# Side-chain swaps in a nanobody designed against a bacterial antibiotic biosynthesis monooxygenase

Target, antibiotic biosynthesis monooxygenase (possibly a single domain of it): MPVLITAVVAGQTQEGYEQTMHALQPLLEQATGFIAHGAGMSPEGWRVFEIWETQAQASEFFAKHIHPNLPAGVTPKRTYLELHNLMVRPWPGSGHSLAGEATRTPPA

Starting nanobody, numbered sequentially along the chain: QVQLQESGGGLVQAGGSLRLSCAASGSTFRFYGMGWYRQAPGKQREFVAISNDEGTYYAGSVKGRFTISRDNAKNTVYLQMNSLEPEDTAVYYCNVQTNSGDYWGQGTQVTVSA

The two are predicted to dock like this:
């Protein structure tokens, strides 16, 4: 059952997020069961979502690659939702390349 | 809320064994993963082991020496640590992954003397 995982990361900034993702992106791209990652600023702070094929695959990734790098005493506030249905349309690139290339317009 | 109580730490000579326990209590939640991490002074926190619905997983540095197990009826995870080395000296933290979030214990000290 696919799972949607969401978190709010207190105190995170766009620059801090981008630095973290430079380290994590190659690991995510090779991770068994990883489907999608998205992030942005909200009124409550920096938000992240991920979609995985199973919660156990995400659990292993978090244990190996995320939890060791947390500051002492910091607890991620993740919520998990099992997805009854998942539909994904392939989307080339991050959206920046589409704006620069003029062949597709990234979503708003 | 989930509360975690670790126990079983202490001082042991190199080559010895310890068994850590972590009992989870609180509201009824689905537990997806239960595991152990450690942090030595001045070092980054390190993954040790996790048990989840698909299996058990170990850091390379402890594989073959440490065994994770859990008792689902008691919501308890264990870490059997054999052939301990001074480099295993650290505070060991329990972590549980639930449908409402992740929770950490306060840690238990393990000290391995030469």
């Amino acid at each position: 059952m696919p799972v949607l995982i969401t978190a709010v990361v207190a105190g995170q900034t766009q620059e801090g997020y981008e630095q973290t993702m430079h380290a994590l992106q190659p690991l995510l791209e090779q991770a068994t069961g990883f489907i999608a990652h998205g992030a942005g600023m909200s009124p409550e702070g920096w938000r992240v979502f991920e979609i995985w094929e199973t919660q156990a695959q995400a659990s292993e990734f978090f244990a190996k690659h995320i939890h060791p790098n947390l500051p002492a005493g910091v607890t991620p506030k993740r919520t998990y939702l099992e997805l009854h249905n998942l539909m994904v349309r392939p989307w080339p690139g991050s959206g920046h390349s589409l704006a620069g290339e003029a062949t597709r317009t990234p979503p708003a | 809320q989930v509360q975690l109580q670790e126990s079983g730490g202490g001082l042991v000579q190199a080559g010895g064994s310890l068994r850590l326990s972590c009992a989870a209590s609180g509201s009824t939640f689905r537990f997806y993963g239960m595991g152990w991490y450690r942090q030595a002074p001045g070092k980054q926190r390190e993954f040790v082991a996790i048990s989840n619905d698909e299996g058990t997983y170990y850091a390379g540095s402890v594989k073959g020496r440490f065994t994770i197990s859990r008792d689902n009826a008691k919501n308890t995870v264990y870490l059997q640590m054999n052939s301990l080395e001074p480099e295993d000296t650290a505070v060991y933290y329990c972590n549980v992954q639930t449908n409402s979030g992740d929770y950490w214990g306060q840690g238990t000290q393990v000290t391995v003397s030469a």

All structures and binding effects described here are model predictions, and experiments might show something different.

## CDR3 and the target strand

In round 1, N95→W/G101→R is computed to be highly favorable. Both positions lie in the binder's CDR3. N95 only grazes target H67, whereas the broad indole of W95 packs against H67 and P76. G101 has little contact with target R78 and Y80, while R101 lies against T79. The pose also shifts: framework Y37 trades target A63 and H67 for T75 and P76, F47 leaves A63, and CDR1 Y32 gains A56. Better filling of the interface plausibly explains the gain, though neither swap can be credited alone. This variant becomes the parent sequence.

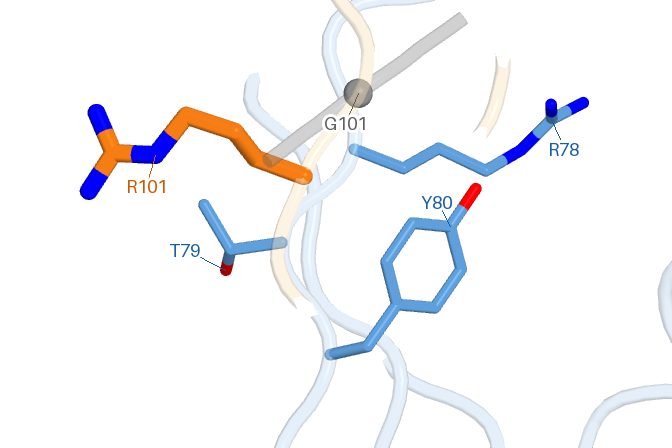
G101→R beside target R78, T79 and Y80, with the old side chain gray, the new one orange and target residues blue. Dashes in these pictures mark polar contacts in a single prediction; the description keeps to bonds found in a majority of the models.

Round 2 tries S100→R, which leaves the ranking essentially unchanged. Either residue forms a backbone-to-backbone hydrogen bond with target Y80, an interaction that needs no particular side chain. Binder Y37 picks up target L70 without evident benefit, and S100 stays.

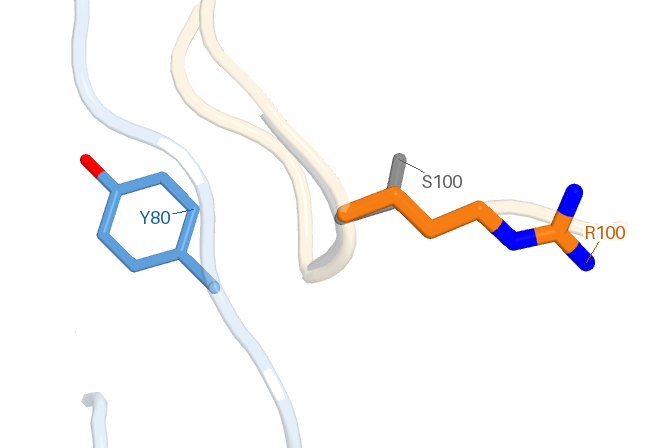
S100→R next to target Y80.

Y57→F/Q97→Y, in round 3, ranks far lower, and no reliable binding pose emerges. In the parent sequence, CDR2 Y57 rests on target A63 and K64, while CDR3 Q97 hydrogen-bonds to target S59 and Y80 and packs against the Y80 ring. A tyrosine may be too bulky for the space the glutamine occupies, but the loss of the hydroxyl at position 57 could also matter. Both swaps are dropped.

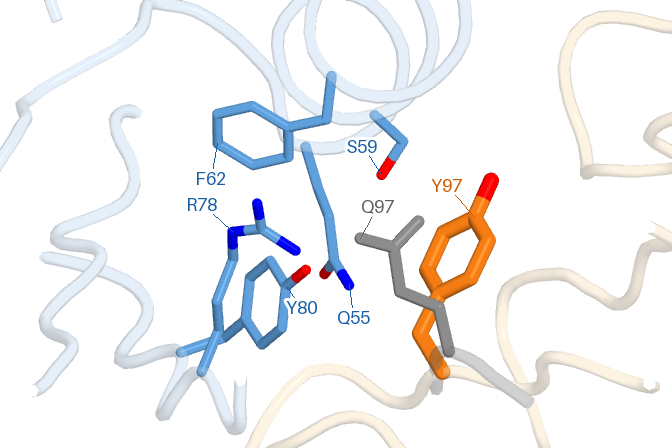
Q97→Y among target Q55, S59, F62, R78 and Y80.

## CDR1, CDR2 and CDR3 along the helix and strand

Round 4 combines Y32→N/D102→E and is computed to be strongly unfavorable, again without a dependable pose. Binder Y32 normally covers Q55 and A56 on the target helix. Binder D102 pairs with the backbone of target R78, hydrogen-bonds to Y80 and packs against both. Asparagine offers much less surface than tyrosine, and glutamate extends the carboxylate by one carbon, so either could disturb the fit. The parent sequence is retained.

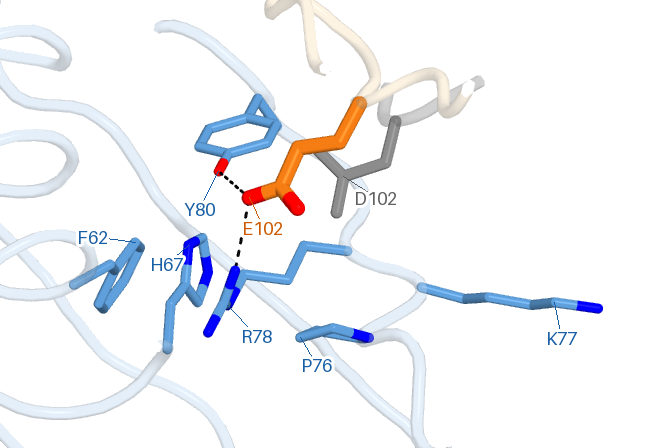
D102→E with target H67, P76, R78 and Y80 nearby.

The single CDR1 swap of round 5, G33→D, ranks higher. The glycine makes no consistent contact, but the aspartate packs on target S59, and binder Q97 gains a hydrogen bond to target Q55. A short polar side chain seems to fill a gap beside the helix and may help position Q97. D33 joins the parent sequence.

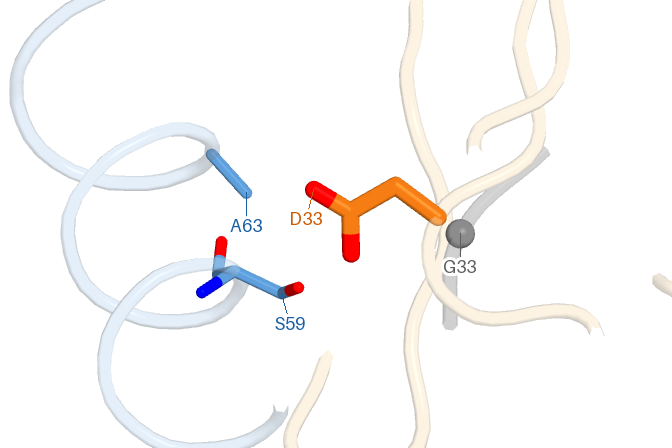
G33→D near target S59 and A63.

For round 6, I50→F/N52→G/Q97→E is computed to be unfavorable. In CDR2, I50 packs on target A63 and H67, whereas F50 keeps only H67; position 52 is marginal to the interface with either residue. E97 still hydrogen-bonds to target Q55 and S59, but no longer to Y80. The backbone at binder D53 and E54 gains hydrogen bonds to target E60, while binder Y37, W95 and W104 all lose interactions with target P76. That loosening may outweigh the gains, and none of the swaps is kept.

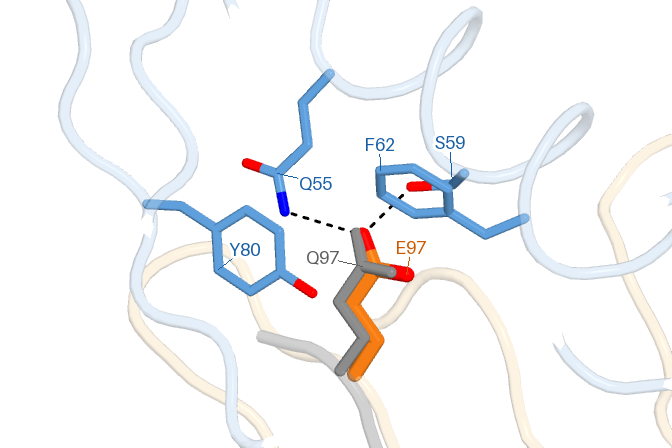
Q97→E amid target Q55, S59, F62 and Y80.

In round 7, E54→G/N99→S ranks lower than the parent sequence. Glycine removes a like-charge approach between CDR2 E54 and target E60, but gives up the packing between them as well. CDR3 position 99 only skims target Q55 and Y80, before and after. Binder W95 loses its packing on target P76, which may contribute to the decline. The pair is set aside.

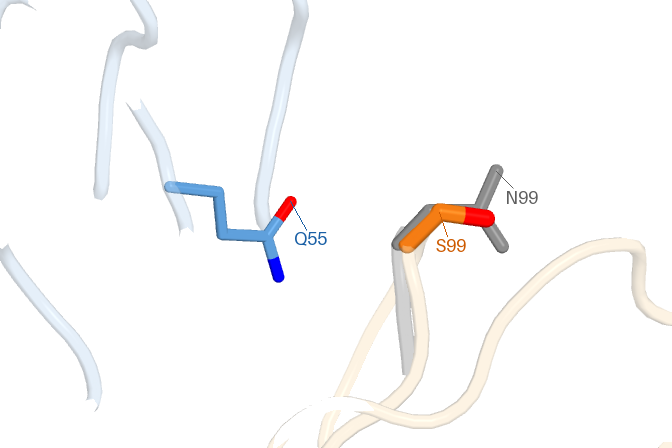
N99→S close to target Q55.

S100→Y makes no appreciable difference in round 8. The backbone hydrogen bond to target Y80 persists and the ring finds no partner, as with arginine earlier. Serine remains.

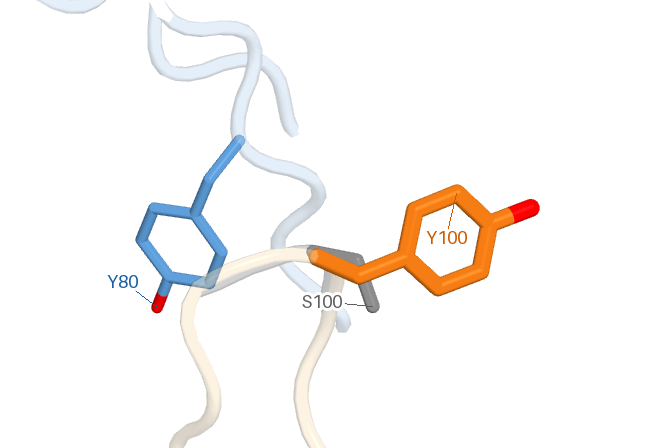
S100→Y alongside target Y80.

Round 9, D33→E/Y57→K, ranks much lower. The longer E33 only brushes target S59 and A63, where D33 sits against S59. Binder Y57 hydrogen-bonds to target E60 and packs on A63 and K64; K57 keeps just a faint contact with K64, whose positive charge it shares. Binder Y37 also leaves target T75, and a new salt bridge from binder D102 to target R78 does not compensate. Either swap could account for the poorer fit, and neither is adopted.

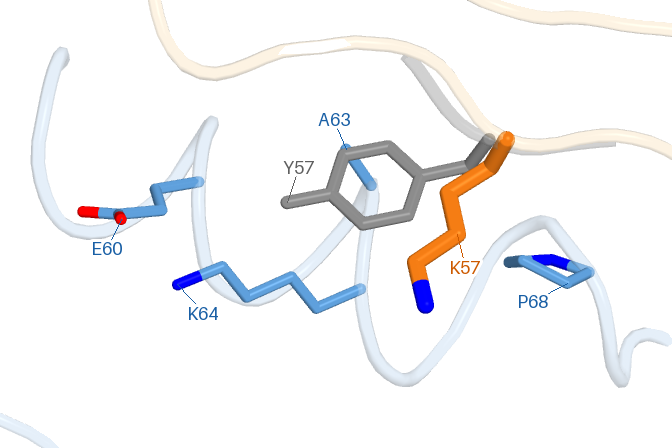
Y57→K facing target E60, A63, K64 and P68.

## Position 32 and its partners on the helix

On its own, Y32→L is computed to be very unfavorable in round 10, and the complex has no well-defined pose. This isolates binder Y32 as important. Leucine is hydrophobic, but it apparently cannot replace the long, flat, hydroxyl-bearing side chain that lies over target Q55 and A56. The tyrosine stays.

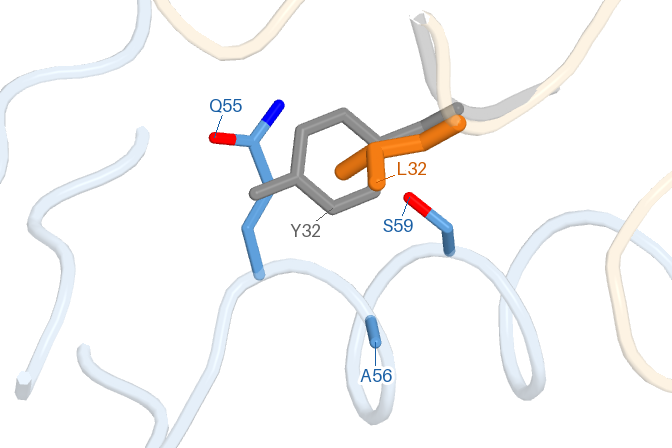
Y32→L by target Q55, A56 and S59.

Round 11 tests Y32→L/T98→H/R101→L, which ranks far lower and gives no trustworthy pose. In the parent sequence, the backbone of binder T98 hydrogen-bonds to target Q55, and R101 lies on target T79. Since Y32→L is enough to lose the pose, little can be inferred about the CDR3 swaps beyond their failure to restore it. All are discarded.

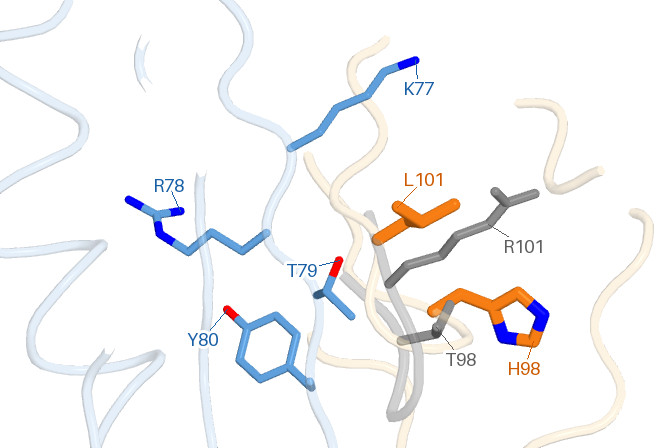
R101→L and T98→H, shown with target K77, R78, T79 and Y80.

With Y32→E/Q97→L/D102→Q, round 12 is computed to be markedly unfavorable, and the binding mode is again uncertain. Besides removing the ring at position 32, it takes away the amide through which binder Q97 hydrogen-bonds to target Q55, S59 and Y80, and neutralizes binder D102 beside the positive target R78. Each is a plausible cost, but they cannot be separated. The parent sequence stands.

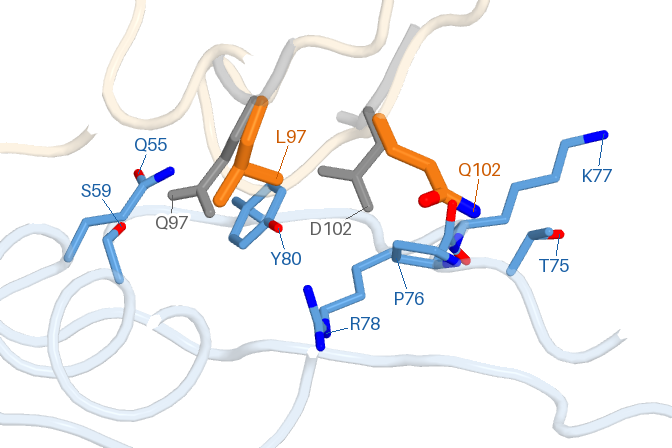
D102→Q and Q97→L, laid onto the earlier design's pose, with target Q55, S59, R78 and Y80.

Y32→I/I50→V/S100→I ranks lower in round 13, although a pose survives. I32 retains target Q55 but not A56, the smaller V50 retains A63 but not H67, and I100 keeps the backbone bond to Y80. At target S59, binder D33 exchanges packing for a hydrogen bond while Q97 loses its own. Binder R30 gains a salt bridge to target E82. Thinner coverage of the helix is a likely cause of the decline, and the variant is not carried forward.

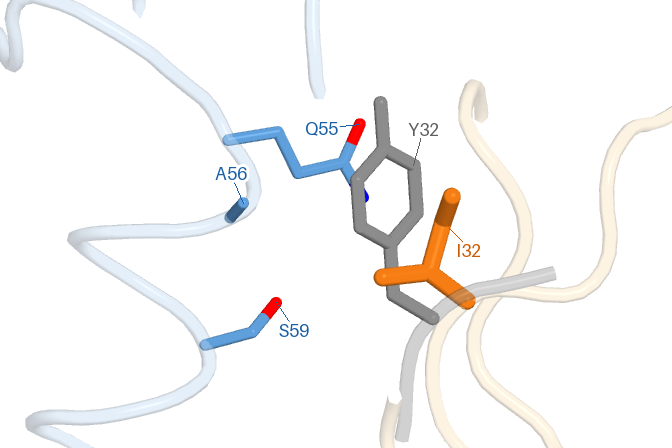
Y32→I opposite target Q55, A56 and S59.

## CDR2 near target E60 and CDR3 near target Q55

Round 14 introduces I50→T/E54→P and ranks about level with the parent sequence. T50 packs on target A63 but not H67, and P54 ends both the packing and the like-charge contact with target E60. Binder N52 gains a hydrogen bond to target S59 and packing on A63. Meanwhile, binder D33, Y37 and Q97 lose interactions with target S59, H67 and Q55, respectively. Gains and losses appear to cancel, and neither swap is taken up.

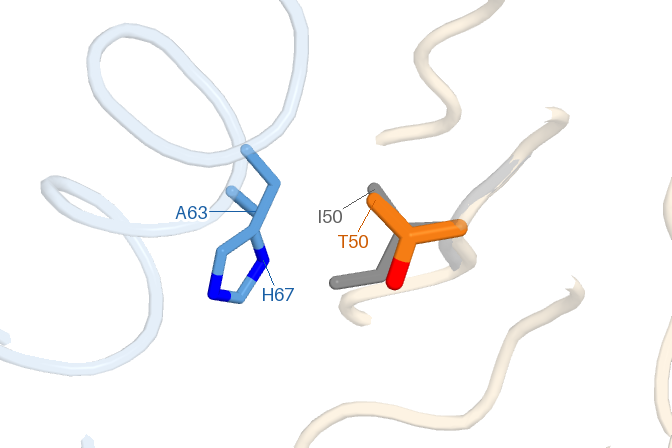
I50→T beside target A63 and H67.

In round 15, N52→G/E54→G/N99→S is computed to be favorable. All these positions end up only lightly touching the target: G52 near A63, G54 near E60, and S99 near Q55 and Y80. The sole difference from the lower-ranking variant of round 7 is N52→G, so that swap helps in this context, although it was also part of the unfavorable round 6. The contacts do not explain the gain. Paired glycines may let CDR2 relax, with the repulsion from target E60 removed and the packing of binder W95 on target P76 preserved. This becomes the parent sequence.

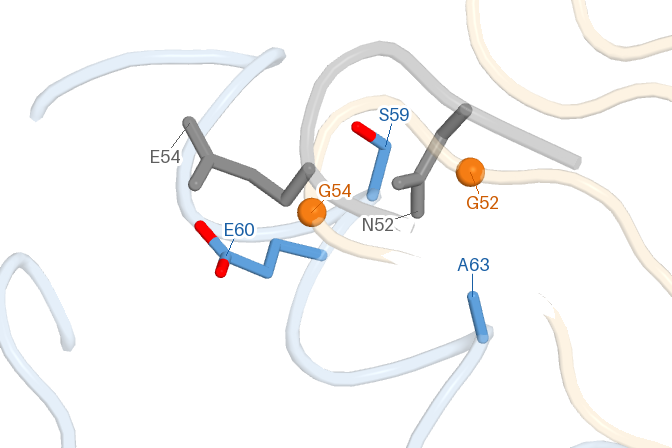
N52→G and E54→G near target S59, E60 and A63.

G54→V/S99→R is computed to be roughly neutral in round 16. V54 restores packing on target E60 without adding a charge. R99 approaches target E82 but forms no salt bridge, and its contact with Q55 and Y80 remains slight. G54 and S99 are kept.

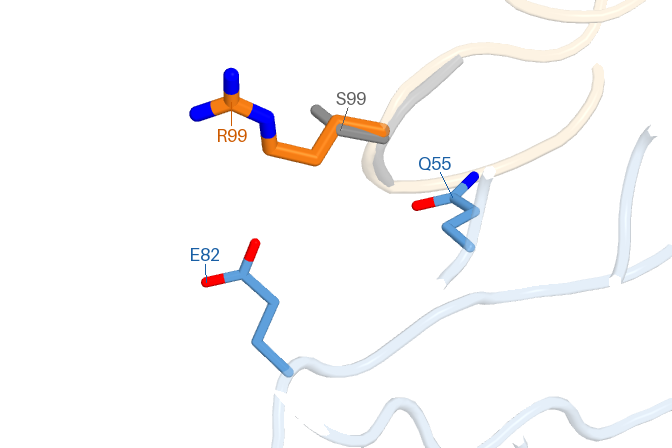
S99→R with target Q55 and E82.

Round 17 tests Q97→E alone, and the ranking hardly moves. The similarly shaped glutamate keeps the hydrogen bond to target Q55 and the packing on Y80. It adds a hydrogen bond to S59, and the backbone of binder G54 gains one to target E60, perhaps offset by the cost of partly burying a charge. This hints that Q97→E was not the main liability in round 6, though the background differs. Q97 is retained.

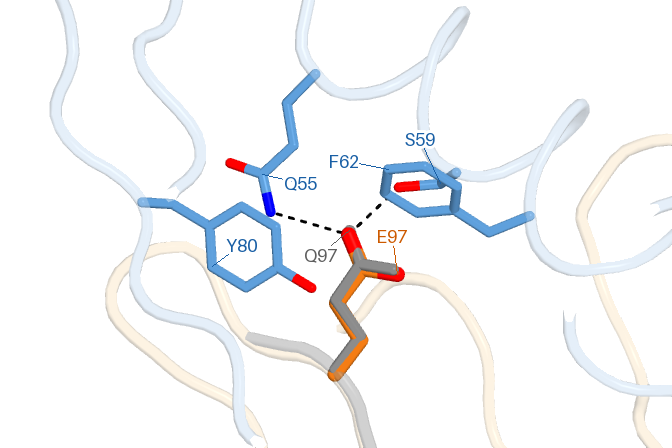
Q97→E surrounded by target Q55, S59, F62 and Y80.

## The interface as a whole

The best design is that of round 15, carrying G33→D/N52→G/E54→G/N95→W/N99→S/G101→R. It ranks far higher than the starting nanobody, and its interface is predicted with confidence.

Final nanobody: QVQLQESGGGLVQAGGSLRLSCAASGSTFRFYDMGWYRQAPGKQREFVAISGDGGTYYAGSVKGRFTISRDNAKNTVYLQMNSLEPEDTAVYYCWVQTSSRDYWGQGTQVTVSA

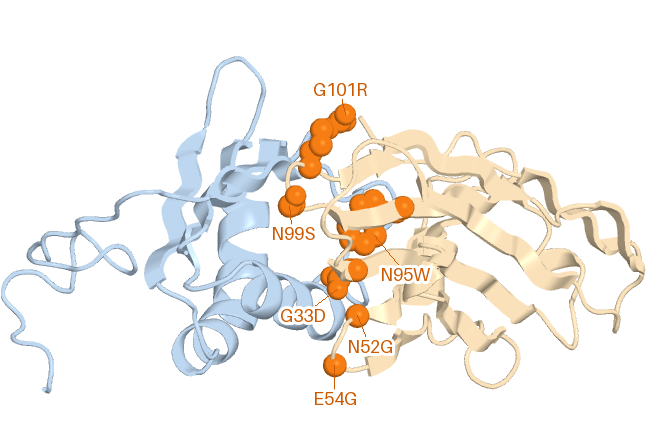
The whole final complex, with the target pale blue, the binder pale orange and side chains that differ from the start as orange spheres.

Along the target helix, the predictions favor tyrosine at binder position 32, covering target Q55, A56 and S59, and a short aspartate at 33 against S59. Every variant lacking Y32 ranks lower. Binder I50 and Y57 cover target A63 and its neighbors; threonine at 50 is tolerated alongside P54, while Y57 is only replaced together with other swaps, both times unfavorably.

On the target loops, the predictions favor aromatic packing around H67, P68 and P76, supplied by binder W95 and framework Y37, F47 and W104. Framework Q44 and R45 extend the contact to target A72, G73 and T75.

At the target strand, the favored CDR3 pairs its backbone with target R78 and Y80 through binder D102 and S100, with R101 on T79. D102 also forms a salt bridge to R78, though its role is never tested alone. Binder position 97 accepts glutamine or glutamate between target Q55 and Y80.

The predictions give no reward for larger side chains at binder positions 99 and 100, and they favor glycine at 54 when 52 is also glycine. They argue against replacing Y32, against combinations that put a bulky or nonpolar residue at 97 or a lysine at 57, and against changes that loosen the packing on target P76.